The target is a WYL domain-containing protein from Pseudomonas.

Target sequence: MELIADVHPQIATLLRETPLSHQQDLSDLPSEDWKRLHAKVPLDRETLWWIFGLNDNIRVHAPQVWVDEIRQRLRSMQAFYLEACPA

Starting nanobody sequence (numbered sequentially, not by an antibody scheme): QVQLQESGGGLVQPGGSLRLSCTASESSAIIFAMGWYRQISGKERELVARIRFPGSPADYSDSVKGRFTITRDNTKNTVYLQMNSLKRGDTAVYYCNAALLYDNEAQNIWGQGTQVTVSS

All structures and outcomes described here come from computational prediction, and none has been measured in an assay.

Step 1 applies p.Phe32Tyr + p.Leu101Trp to the starting nanobody, which is then predicted to bind far worse. Originally, Phe32 in CDR1 lies against target Ile11, Leu14, Leu15, Trp50 and Leu54, while Leu101 in CDR3 meets target Ile11 and Leu54. The variant cannot be placed reliably, but an added hydroxyl and a bulky indole may fit this hydrophobic patch poorly.

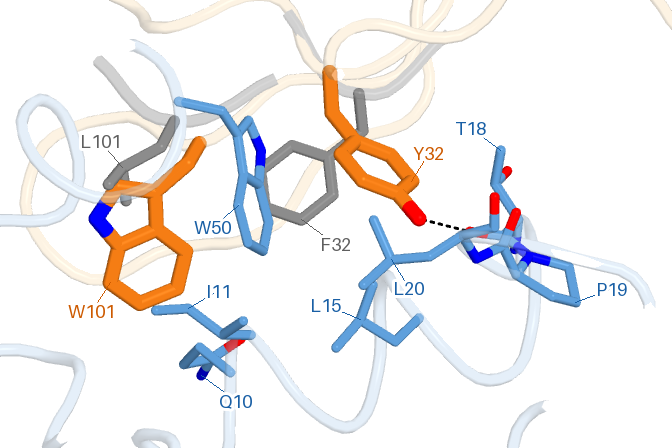
The p.Phe32Tyr + p.Leu101Trp changes near target Ile11, Leu15 and Trp50, with old side chains gray, new ones orange and target residues blue. The close-ups each come from a single predicted structure, whose polar contacts are dashed; only those that persist from model to model count as bonds in the text.

Step 2, p.Phe32Gln + p.Arg52Ser, underperforms the starting design by a wide margin in silico. Arg52 in CDR2 normally rests on target Thr18 and hydrogen-bonds to the backbone of target Pro19. No dependable binding mode emerges. Serine is probably too short for that bond, and glutamine a poor substitute for a nonpolar ring.

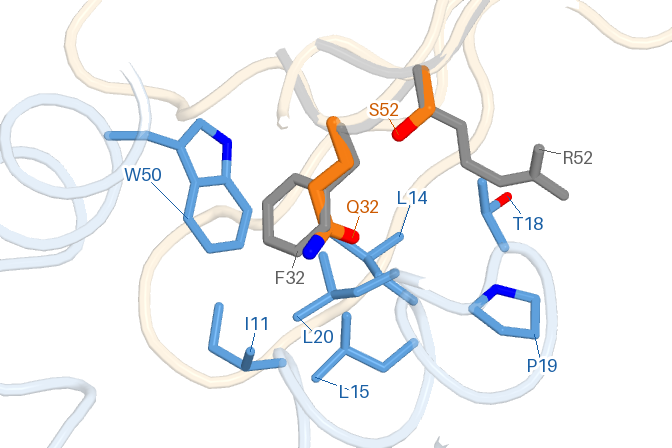
The p.Phe32Gln + p.Arg52Ser variant, laid onto the earlier design's pose, beside target Leu14, Thr18, Pro19 and Trp50.

In step 3, p.Pro54Ile + p.Ala106Pro is predicted to be deleterious, so the starting design stands. Pro54 in CDR2 contacts target Thr47 and Trp50. Ala106 in CDR3 touches target Gln10 and Leu14, and its backbone hydrogen-bonds to that glutamine. The new contacts are uncertain, although proline, which restricts the backbone and lacks an amide hydrogen, could disturb this bond.

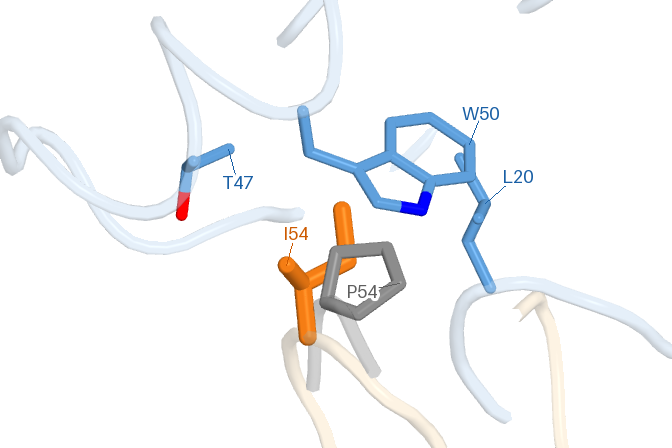
The p.Pro54Ile change beside target Leu20, Thr47 and Trp50.

Step 4 introduces p.Pro54Ile + p.Pro57Glu; the variant is predicted to bind far better and becomes the best design so far. Ile54 keeps the contacts with target Thr47 and Trp50 and also reaches target Val41. Whereas Pro57 has no consistent partner, Glu57 lies against target Ser21 and His22, hydrogen-bonding to the histidine's backbone and side chain. Binder Asp59 also bonds to that histidine, while binder Ala33 leaves target Thr18. Both fuller hydrophobic packing and the new polar network may contribute. The result also points to Pro106 as the likelier liability in step 3.

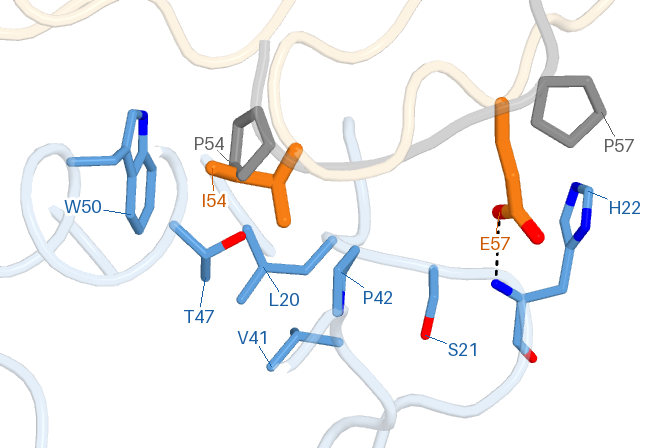
The p.Pro54Ile + p.Pro57Glu changes with target Ser21, His22, Val41, Thr47 and Trp50.

With p.Glu57Arg + p.Tyr102Arg, step 5 is predicted to bind far worse than the step 4 design. Arg57 still hydrogen-bonds to target His22 but loses the bond to its backbone and the contact with target Ser21. Binder Asp59 releases the histidine, and CDR3 loses contacts with target Gln10 and Leu54. Neither side chain at binder position 102 engages the target steadily. Disruption of the histidine network is plausible as a cause, but is not isolated.

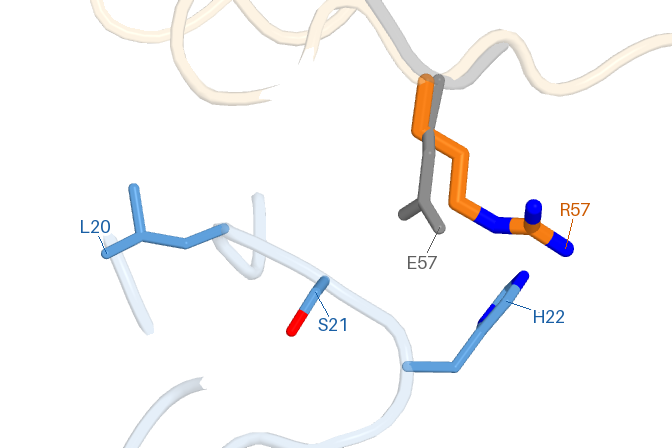
The p.Glu57Arg change beside target Leu20, Ser21 and His22.

Step 6, p.Ala99Arg + p.Leu101Phe, is predicted to be neutral and is not kept. Ala99 only grazes target Leu14, whereas Arg99 forms a salt bridge with target Glu17 and contacts target Thr18. Phe101 adds target Leu14 and Asn57 to the leucine's partners. These gains may be offset at binder Glu57, which loses target Ser21 and the backbone of target His22.

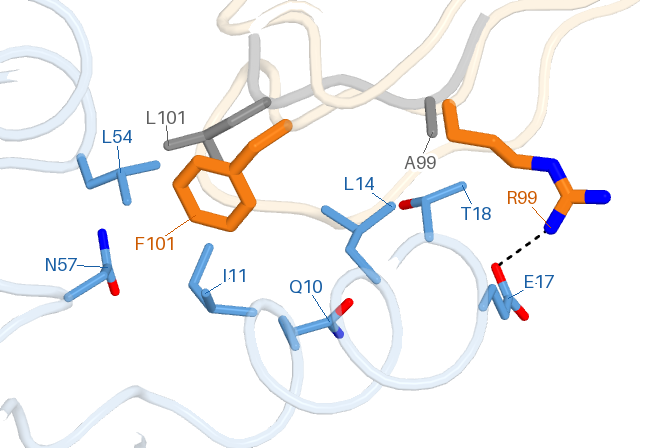
The p.Ala99Arg + p.Leu101Phe changes with target Leu14, Glu17, Thr18 and Asn57.

In step 7, p.Ile30Val + p.Leu101Phe performs about as well as the step 4 design in silico and is set aside. Val30 in CDR1 preserves the isoleucine's contacts with target Trp50, Gly53 and Leu54, and Phe101 spreads onto target Gln10, Leu14 and Asn57. However, binder Glu57 and Asp59 lose hydrogen bonds to target His22. In both Phe101 variants, broader CDR3 packing thus accompanies a thinner network at this histidine.

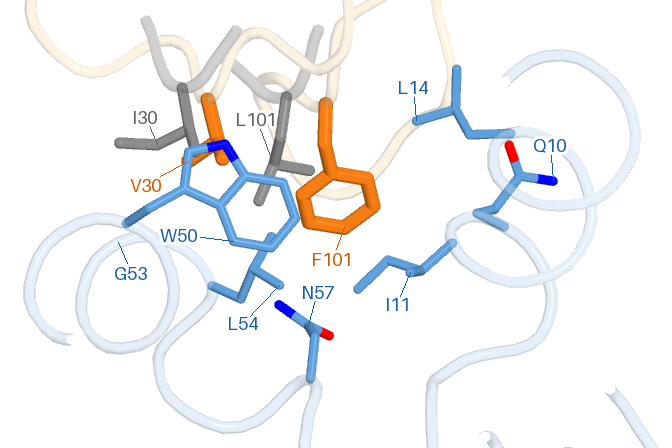
The p.Ile30Val + p.Leu101Phe changes with target Gln10, Leu14, Trp50 and Leu54.

Step 8 combines p.Phe32Leu + p.Ala106Val and is predicted to be strongly deleterious. Its binding geometry is unresolved. Leucine may cover less of the patch around target Leu14 and Trp50 than phenylalanine does, and branched valine may crowd the site where Ala106 approaches target Gln10.

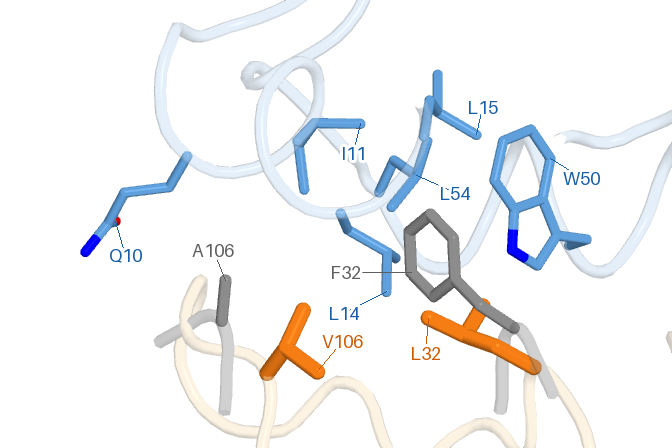
The p.Phe32Leu + p.Ala106Val changes near target Gln10, Leu14 and Trp50.

The step 9 variant, p.Glu57Val + p.Leu101Val, underperforms the step 4 design in silico. Val57 has no polar side chain for hydrogen bonding and merely brushes target His22, while the shorter Val101 retains target Leu54 but loses target Ile11. A new bond from binder Arg52 to the histidine apparently does not compensate.

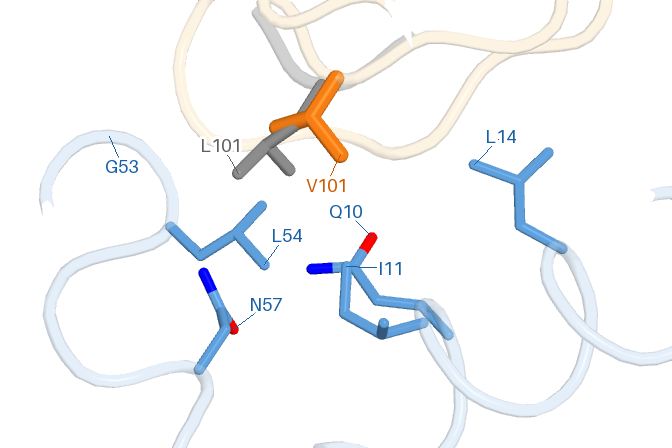
The p.Leu101Val change beside target Ile11, Leu14 and Leu54.

Step 10, p.Ile30Val + p.Ser56Gly, is predicted to be beneficial, and both changes are carried forward. Val30 contacts target Trp50 and Gly53 but here misses target Leu54, and binder Arg50 gains contact with target Thr18. Binder position 56 has no stable partner before or after. The contacts do not readily explain the gain; glycine may let CDR2 settle more favorably.

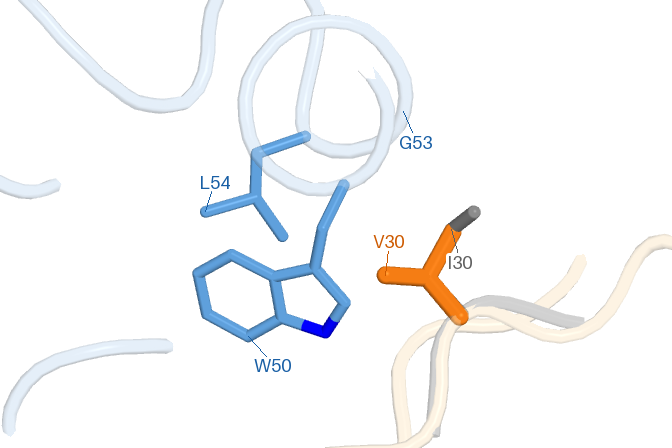
The p.Ile30Val change beside target Trp50, Gly53 and Leu54.

In step 11, p.Phe32Leu + p.Leu100Phe is predicted to bind far worse than the step 10 design. Leu100 only skims target Leu14, whereas Phe32 sits amid the hydrophobic patch. The variant has no trustworthy pose, but a second large decline with Leu32 suggests that hydrophobicity without the ring's size and shape is insufficient.

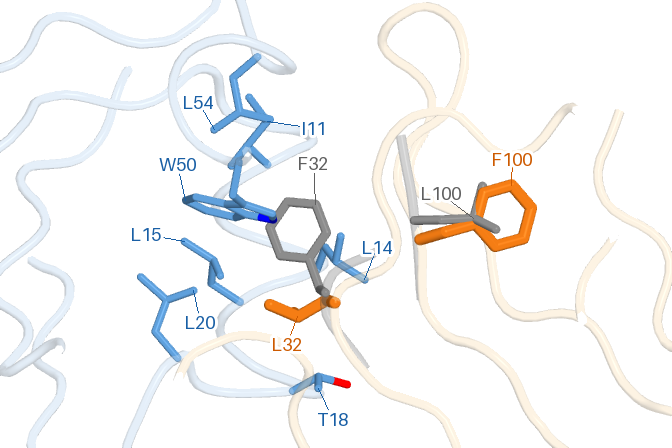
The p.Phe32Leu + p.Leu100Phe changes near target Leu14, Leu15 and Trp50.

Step 12 makes the changes p.Val30Ser + p.Ile54Pro and underperforms severely in silico. Val30 and Ile54 both lean on target Trp50, and their replacements cannot be positioned with confidence. A small polar serine and the restored proline would probably leave the indole with less nonpolar cover.

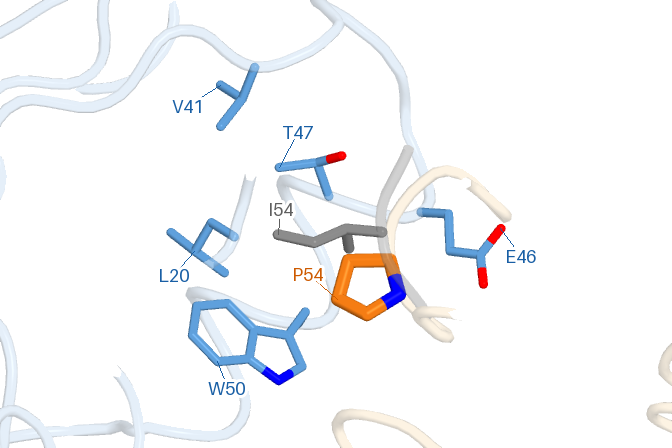
The p.Ile54Pro change beside target Val41, Thr47 and Trp50.

For step 13, p.Arg52Val + p.Ala99Leu, the prediction is much worse binding. Arg52 contacts target Leu20 and donates a hydrogen bond to the backbone of target Pro19, which a valine side chain cannot do. Leu99 adds bulk where alanine lightly touches target Leu14 and Thr18. The complex is poorly defined, and either change could be responsible.

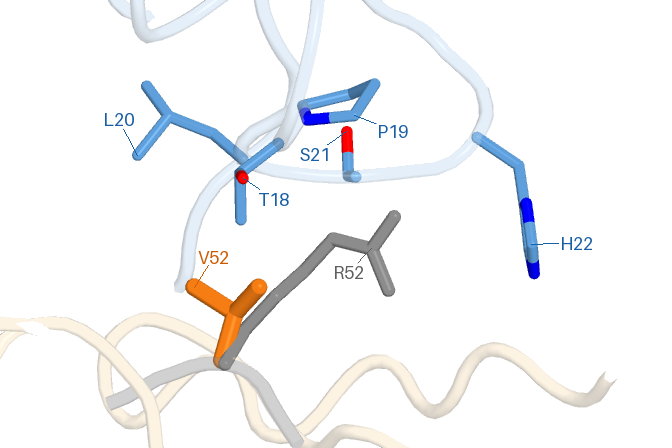
The p.Arg52Val change beside target Thr18, Pro19 and Leu20.

Step 14, p.Phe32Ser + p.Arg52Gln, is predicted to be highly deleterious. No reliable arrangement is found. Serine presumably leaves the hydrophobic site of Phe32 largely empty, while glutamine, although a hydrogen-bond donor, may lack arginine's reach to target Pro19.

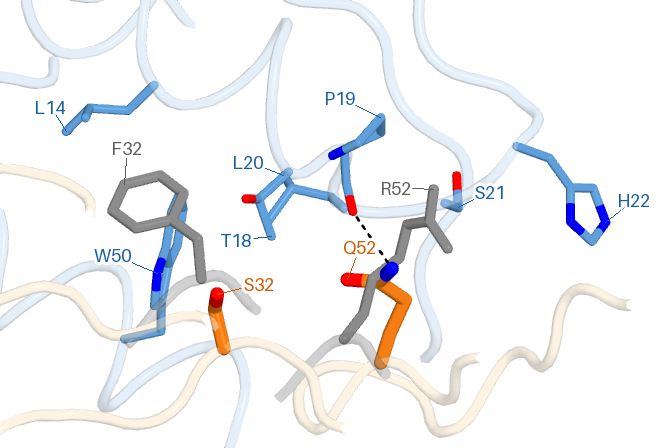
The p.Phe32Ser + p.Arg52Gln changes with target Leu14, Pro19, Leu20 and Trp50.

In step 15, p.Ile54Phe + p.Asn104Ser falls far below the best design so far in silico. Asn104 in CDR3 hydrogen-bonds to target Asn57 and, through its own backbone, to target Gln10. The variant's placement is uncertain. Serine may be too short to reach target Asn57, and a rigid ring may fit against target Thr47 and Trp50 less well than Ile54.

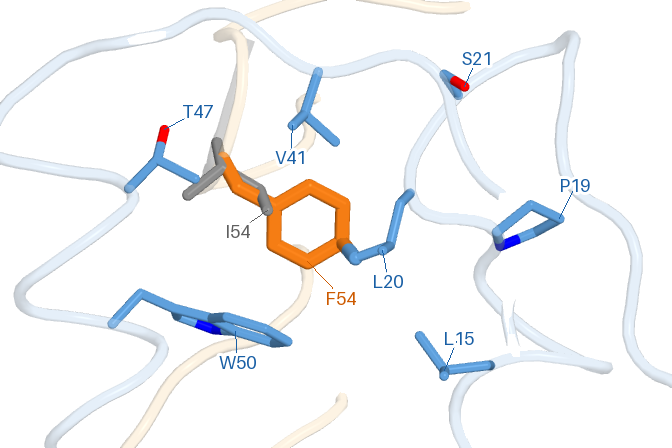
The p.Ile54Phe change near target Leu20, Val41, Thr47 and Trp50.

Step 16 introduces p.Ile54His + p.Asn104Arg, and the variant is predicted to bind far worse. His54 keeps the isoleucine's partners, adds target Leu20 and Val41, and hydrogen-bonds to target Thr47. Arg104 trades the bonds to target Gln10 and Asn57 for a salt bridge with target Asp56. Meanwhile, binder Glu57 loses its bonds to target His22. The new interactions appear to be worth less than those they displace.

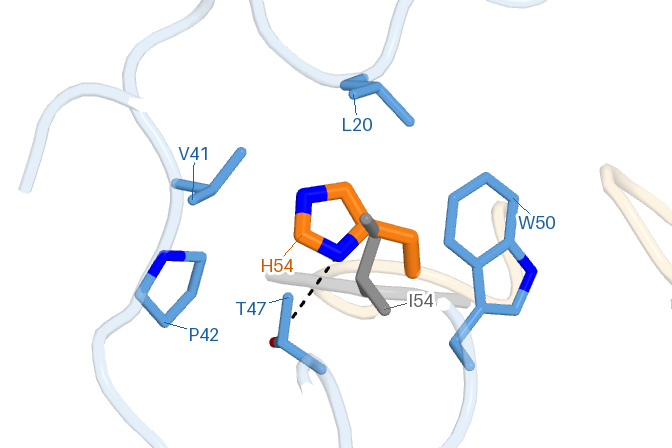
The p.Ile54His change with target Leu20, Val41, Thr47 and Trp50.

Step 17, p.Phe53Arg + p.Ala58Thr, outperforms the step 10 design in silico and becomes the best design so far. Both CDR2 positions remain peripheral: residue 53 shifts from faint contact with target Glu46 to faint contact with target Trp50, and residue 58 still just brushes target His22. Binder Phe32 gains target Leu20, while framework Arg72 loses its salt bridge with target Glu46. The changed residues' own contacts do not account for the improvement, which may be indirect.

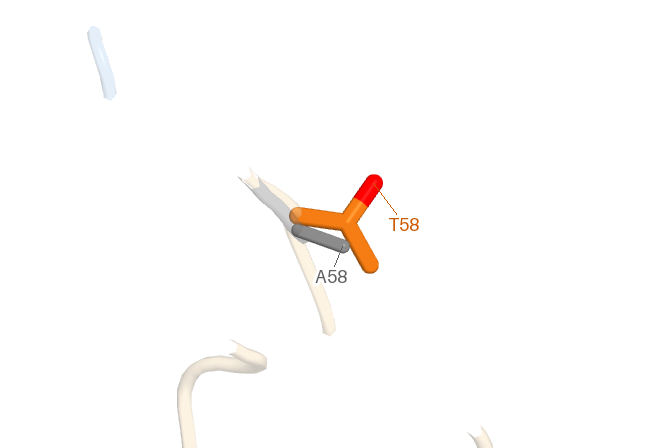
The p.Ala58Thr change, with no target residue close enough to be drawn.

In step 18, p.Phe32Ile + p.Leu100Arg is predicted to be strongly deleterious relative to the step 17 design. Ile32 keeps target Leu14, Leu15 and Trp50 and gains target Thr18, but loses target Ile11, Leu20 and Leu54. Arg100, like the leucine, hardly touches target Leu14. CDR3 also loses contacts with target Gln10 and Leu54. Incomplete filling of the hydrophobic patch may outweigh new bonds from binder Arg53 and Asn74 to target Glu46.

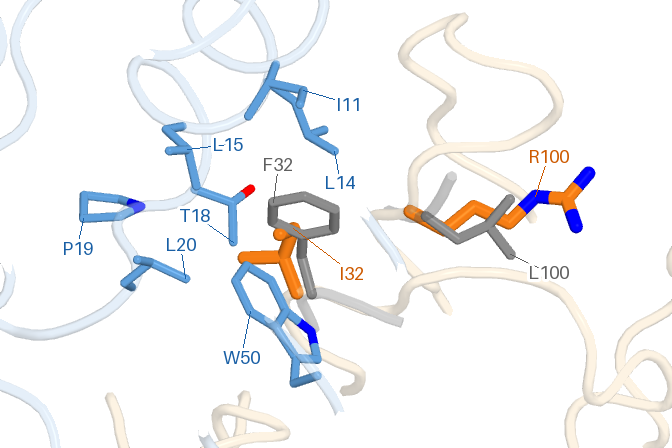
The p.Phe32Ile + p.Leu100Arg changes with target Ile11, Leu14, Leu15, Thr18 and Trp50.

The best design overall is that of step 17, which is predicted to bind far better than the start and has a confidently modelled interface. It carries p.Ile30Val + p.Phe53Arg + p.Pro54Ile + p.Ser56Gly + p.Pro57Glu + p.Ala58Thr.

Final sequence: QVQLQESGGGLVQPGGSLRLSCTASESSAVIFAMGWYRQISGKERELVARIRRIGGETDYSDSVKGRFTITRDNTKNTVYLQMNSLKRGDTAVYYCNAALLYDNEAQNIWGQGTQVTVSS

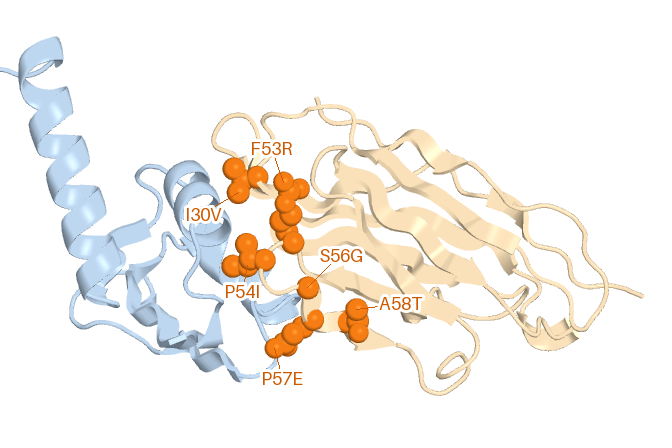
The whole final complex, with the target pale blue, the binder pale orange and side chains that differ from the start as orange spheres.

The predictions favor a binder that covers the target's helical patch of Ile11, Leu14, Leu15, Trp50 and Leu54 with well-fitted nonpolar side chains. Phenylalanine at binder position 32 is central, supported by valine or isoleucine at 30, isoleucine at 54, and leucine or phenylalanine at 101.

Around this core they favor specific hydrogen bonds: acidic Glu57 and Asp59 to target His22, the long Arg52 to the backbone of target Pro19, and Asn104 to target Asn57. The binder's backbone also bonds to target Trp50 at position 31 and to target Gln10 at 104 and 106. Binder Arg53, Gly56 and Thr58 accompany gains despite little direct contact.

Every variant replacing binder Phe32, Arg52, Ile54, Glu57, Asn104 or Ala106 is predicted to bind worse, although the paired changes leave individual effects uncertain. The predictions therefore favor keeping these residues, and avoiding extra bulk or new salt bridges that come at the expense of the hydrogen bonds to target His22 and Gln10.